# Nanobody design against a phage-related tail protein of Mannheimia haemolytica

A glutamine on a helix formed the centre of the binding site on the target, a phage-related tail component from Mannheimia haemolytica, of which this sequence may be a single domain.

Target sequence: MITVKFYGHLRKFGTDFRLEVKDTAEAIRALCSQLTGLRETLRDGIYKVRIGKQYLDASALEKGLFYCLKKGQTIHFTLLSKGRKAGVFSKLC

Starting nanobody (VHH): QVQLQESGGGLVQPGGSLRLSCAASGTDFSKLAMGWYRQAPGKERELVASISSSGITIYAESVEGRFTISRDNVKNTLYLQMNSLKPEDTAMYYCRDMNSNSWGQGTQVTVSS

In silico complex, binder last:
């Protein structure tokens, strides 16, 4: 069981979610498939992703989404800027 | 068009249990992502739990460990098992087809001593 936390305007979808997934990519796919409008929202922005204490910067984001999650880890999503530059998340959704 | 009918709400004491049901018709239920939402007076509807067509579940943190969402694709029915109920769980509970944005009529859950 892992936790996903949404910050800022993402909180309209909920703030804290509990999921059984192996990696961040699977979490994003599950959330996008089950939270109406999330796919579009992620596509329309650039987001910072943090897993526990480790930030996934832009250069590490694509690979970092497939790192195995440890039980009880928290994935944090925060908007950095608006705009249609969220190609990595669009592929997942 | 999908049609959704909730049942199983009622008045229960704190610490009690209820099981909500949502009967679905009018589409292939097995292909739907389904969810339970709740709305307390004066508040917006919030996600309680959802389940994908493949069975992947999502819970609001406030209910995780107390509530269990499940589906029966033979009976075309969505369930919410609610245990260890608290007064803050008092709300109108709605079934939702996440694919078409269709909602049921709601069933009232009241947790009071």

Residues are numbered sequentially along each chain, not by an antibody scheme. Nothing here was measured: the structures and effects on binding are a prediction model's presumably sensible estimates.

That glutamine, Q34, was surrounded by the binder's CDR2. Beside it lay a hydrophobic patch of target residues F17, L19, A30 and L31. The binder also paired its backbone with the target strand at D16 and R18, while CDR3 reached the target's T36. Each candidate was made from the working design, the best one up to that point, and compared with it.

## 1. Y59F

The binder's Y59, in CDR2, made a backbone-to-backbone hydrogen bond with target R18. Changing it to phenylalanine was predicted to leave binding about the same, and the mutation was not kept. F59 made the same bond, which suggested that the tyrosine hydroxyl contributed little.

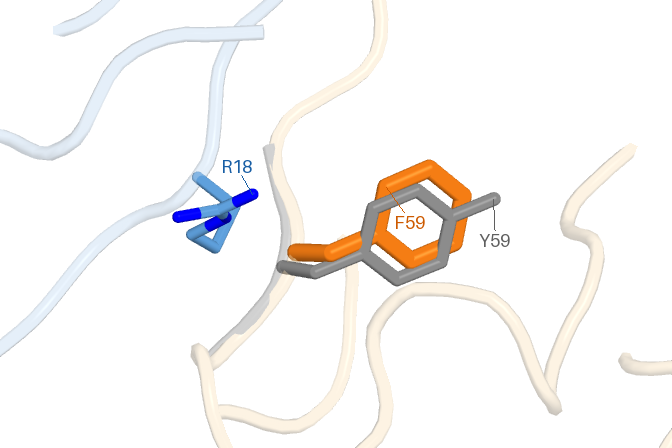
Y59F near target R18, with the old side chain in gray, the new one in orange and the target in blue. These views use one predicted model apiece and draw its polar contacts as dashes; the description keeps to bonds found in a majority of the models.

## 2. I58L and R96I

In CDR2, I58 rested against target F17, L19, A30, L31 and Q34, while R96 in CDR3 grazed target T36. Together, the mutations were predicted to impair binding severely. The model could not place this candidate reliably. Leucine branches farther from the backbone than isoleucine and may have fitted the patch poorly, but its effect could not be separated from that of R96I.

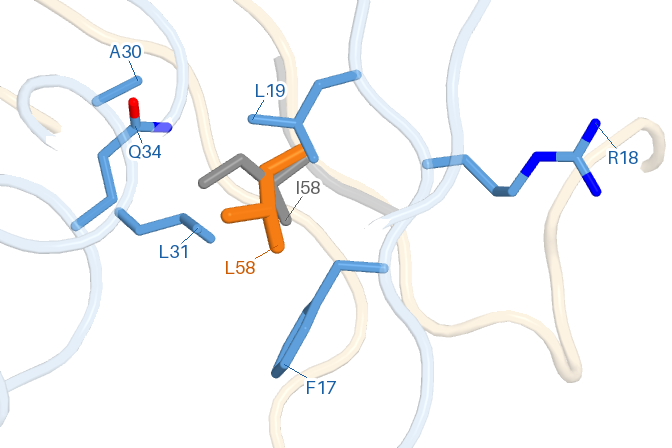
I58L among target F17, R18, L19, A30, L31 and Q34.

## 3. I56L and Y59W

These CDR2 residues both made backbone hydrogen bonds, I56 with target Q34 and Y59 with target R18. The pair of mutations was predicted to impair binding greatly, and no dependable complex emerged. Either the altered branching at 56 or the bulky indole at 59 could have disturbed the loop.

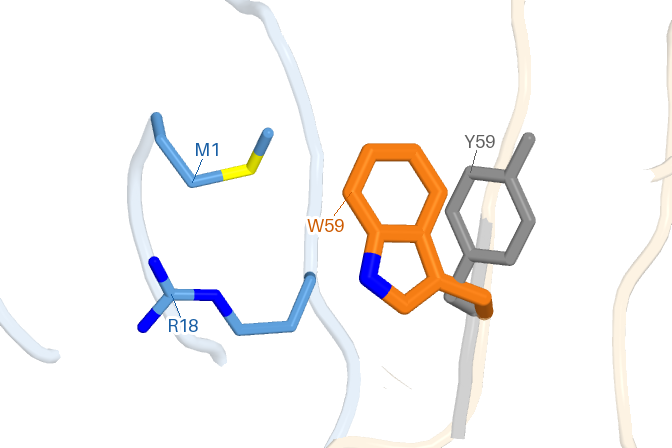
Y59W with target M1 and R18.

## 4. S52L

S52 in CDR2 lay against target Q34 and shared a backbone hydrogen bond with it. Leucine here was predicted to impair binding sharply. The binder's position became uncertain, plausibly because a larger side chain had no room so close to the target helix.

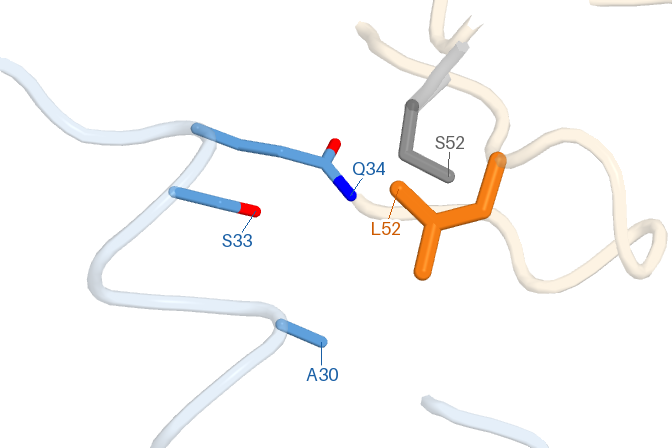
S52L beside target A30, S33 and Q34.

## 5. Y59E

This candidate put glutamate in place of Y59, the backbone partner of target R18. Binding was predicted to be much impaired, with no convincing bound arrangement. An acid near an arginine might look attractive, but the tolerance of phenylalanine suggested that the aromatic ring mattered, perhaps by supporting the backbone that met the target strand.

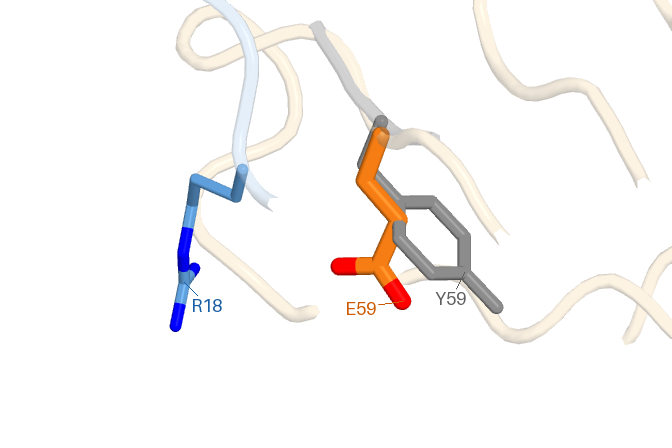
Y59E next to target R18.

## 6. I51Q and Y59W

I51 in CDR2 had a backbone hydrogen bond to target Q34, and Y59 had its own to target R18. The combination was predicted to impair binding. No trustworthy contacts could be read from the result. Lost hydrophobic support at 51 and extra bulk at 59 were both possible causes.

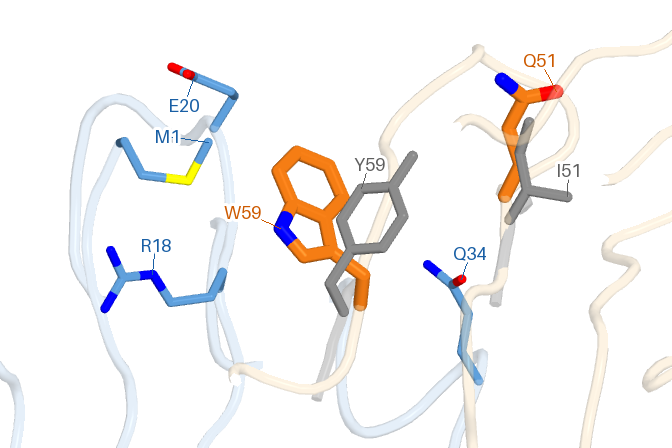
Y59W and I51Q with target M1, R18, E20 and Q34.

## 7. A33G

The binder's A33, in CDR1, only brushed the target's S33 and Q34. Removing its methyl group was predicted to impair binding, and the docking became unreliable. Such faint contacts did not readily explain the loss, although glycine may have made the neighbouring backbone too flexible.

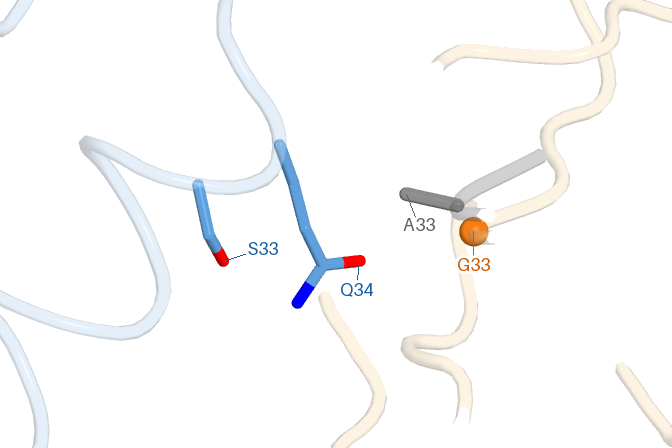
The binder's A33G opposite target S33 and Q34.

## 8. I58Q

Glutamine replaced I58, which spanned the target's hydrophobic patch and reached Q34. This was predicted to impair binding heavily. The model found no firm placement for the binder. A polar amide among F17, L19 and L31 of the target would probably give up water without finding enough hydrogen-bond partners in return.

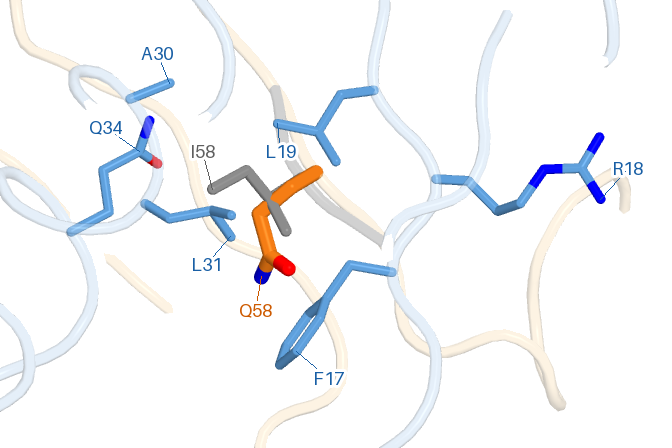
I58Q, laid onto the working design's pose, with target F17, R18, L19, A30, L31 and Q34.

## 9. S52H

S52, tucked against target Q34, became histidine. The mutation was predicted to impair binding and left the complex poorly defined. Polar histidine and nonpolar leucine had now both fared worse than serine, pointing to size as the likely problem.

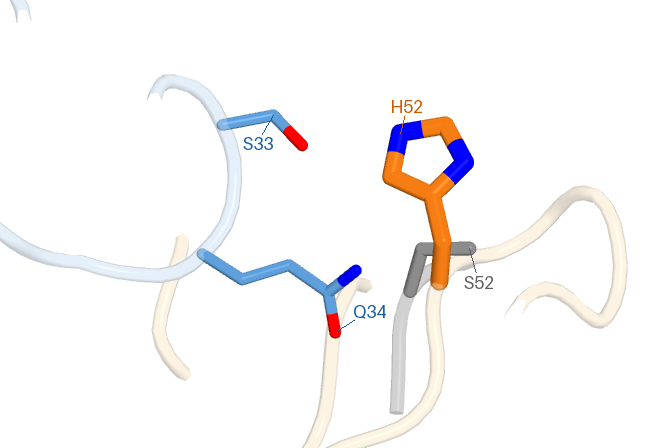
S52H beside target S33 and Q34.

## 10. S50G

At the start of CDR2, S50 touched target Q34 and hydrogen-bonded to it. With glycine there, binding was predicted to be severely impaired. No reliable interface remained to inspect, but the missing hydroxyl, and with it the bond to the central glutamine, offered a likely explanation.

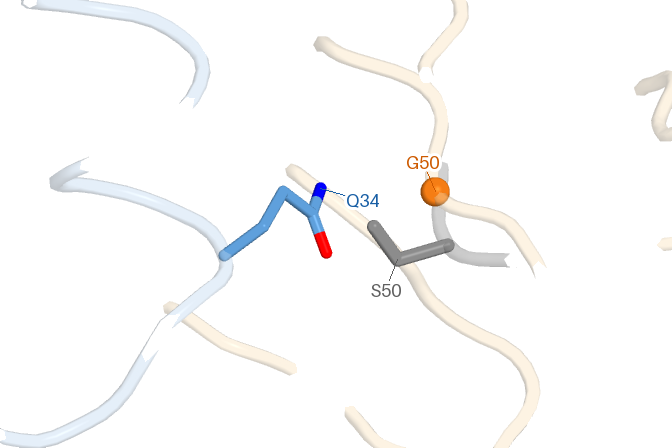
S50G at target Q34.

## 11. I51H

Histidine was substituted for I51, whose link to target Q34 was a backbone hydrogen bond. The change was predicted to impair binding, and the binder could not be positioned with confidence. In nanobodies this side chain usually points into the fold, so histidine may have unsettled CDR2 from beneath.

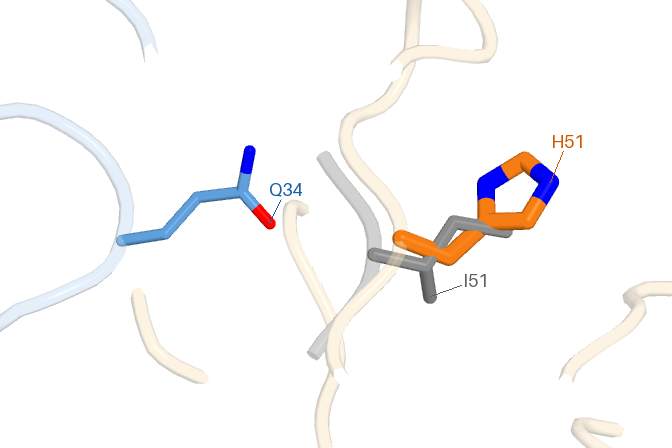
I51H near target Q34.

## 12. R96K

R96 in CDR3 made only glancing contact with target T36. Lysine was predicted to improve binding, and R96K entered the working design. K96 was likewise only just within reach of T36, so the contacts did not account for the gain. A slimmer side chain with the same charge may have been easier to accommodate.

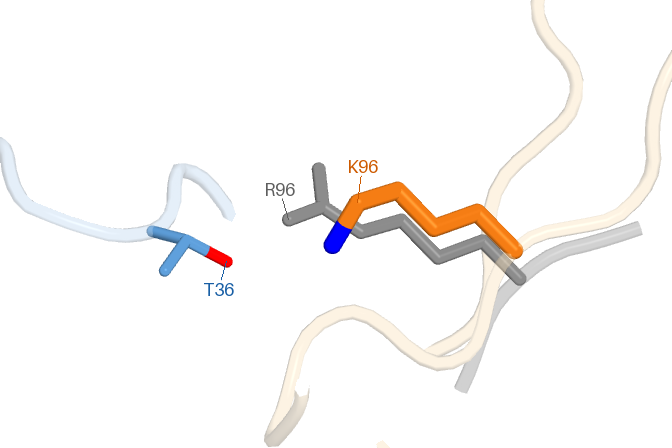
R96K near target T36.

## 13. I58V

Valine shortened I58 by one carbon where it met target F17, L19, A30, L31 and Q34. That small change was predicted to impair binding greatly, leaving no credible bound model. Hydrophobicity and branching were preserved, so the patch probably needed the full reach of isoleucine.

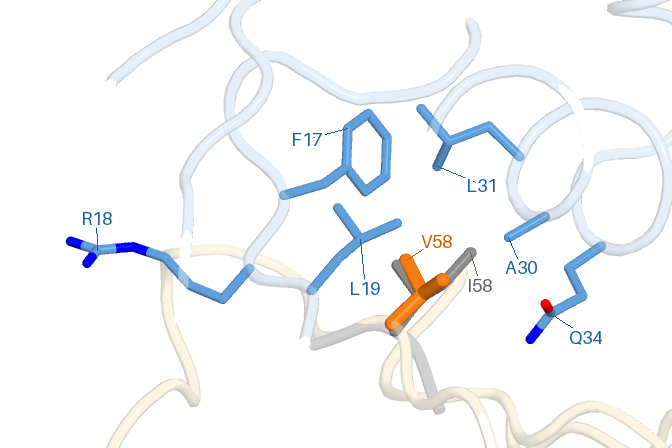
I58V among target F17, R18, L19, A30, L31 and Q34.

## 14. S52G

This mutation removed the side chain of S52, which pressed on target Q34 alongside a backbone hydrogen bond. Binding was predicted to improve, and S52G joined R96K in the working design. G52 kept the bond without the packing, and the binder's K96 gained a hydrogen bond to target T36. Together with the leucine and histidine results, this suggested a tight spot where less bulk let the binder settle better against the helix.

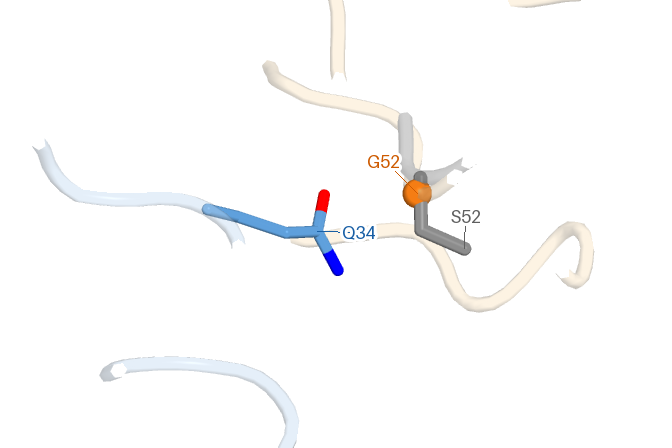
S52G at target Q34.

## 15. T57D and M98I

T57 in CDR2 skimmed target R18, L19 and E20. M98 in CDR3 lay against target Q34 and L35 and had a backbone hydrogen bond to T36. The two mutations were predicted to improve binding, and both were carried forward.

D57 stayed at the fringe of the same residues, while I98 retained only the Q34 contact. Elsewhere in the binder, I56 gained packing against target A30, whereas A33 lost its packing and I51 its backbone bond with target Q34. These shifts did not clearly explain the gain. Aspartate may have been attracted to R18, or the stiffer isoleucine may have steadied CDR3, but neither was tested alone.

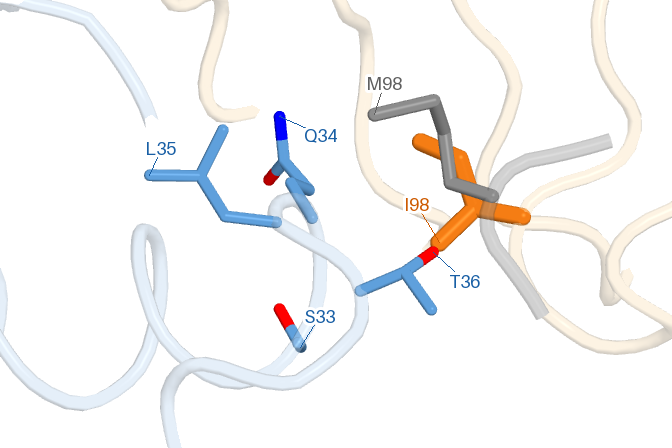
M98I with target S33, Q34, L35 and T36.

## 16. I58V and Y59T

I58 covered the target's hydrophobic patch, and its neighbour Y59 paired with the backbone of target R18. Mutating both was predicted to impair binding strongly, so the working design stood. V58 lost target A30 but held its other contacts, and T59 kept the backbone bond. The binder's I56 picked up target E26, while framework residue E64 lost its contact with target M1 and its salt bridge to R18. Valine alone had been very damaging earlier and might have sufficed here, leaving threonine's share unknown.

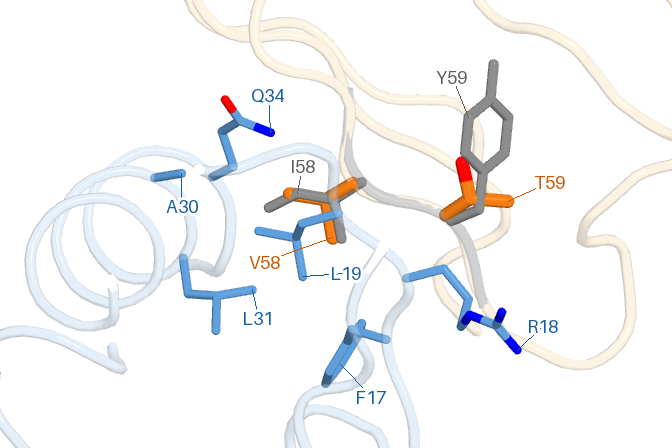
I58V and Y59T with target F17, R18, L19, A30, L31 and Q34.

## The final design

Candidate 15 was the best overall, carrying S52G, T57D, R96K and M98I. Together these were predicted to improve binding greatly over the start, and the interface was modelled with confidence.

Final sequence: QVQLQESGGGLVQPGGSLRLSCAASGTDFSKLAMGWYRQAPGKERELVASIGSSGIDIYAESVEGRFTISRDNVKNTLYLQMNSLKPEDTAMYYCKDINSNSWGQGTQVTVSS

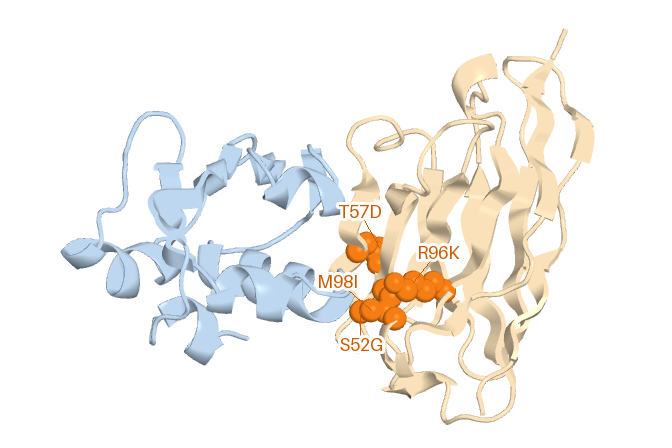
The final complex, with the target in pale blue, the binder in pale orange and the side chains that differ from the start as orange spheres.

## What this target wanted from a binder

The predictions favored a CDR2 fitted closely around target Q34, with serine at binder position 50 for hydrogen bonding and glycine at 52 for room. They favored isoleucine at 58 to cover the hydrophobic patch, and tyrosine or phenylalanine at 59, where the backbone paired with target R18. In CDR3, lysine at 96 was preferred to arginine and ultimately bonded to target T36. D57 and I98 were supported only as a pair.

The binder's I56 extended the final interface to target V21 and A30. The framework also took part, though it was never varied: L47 met target F17, E61 paired with the backbone of target D16, and E64 formed a salt bridge with target R18.

The predictions argued against bulk at binder position 52, a shorter or polar residue at 58, glutamate at 59, histidine at 51, and glycine at 33 or 50. Tryptophan at 59 and leucine at 56 or 58 appeared only in unfavorable pairs, so the case for avoiding them was less certain.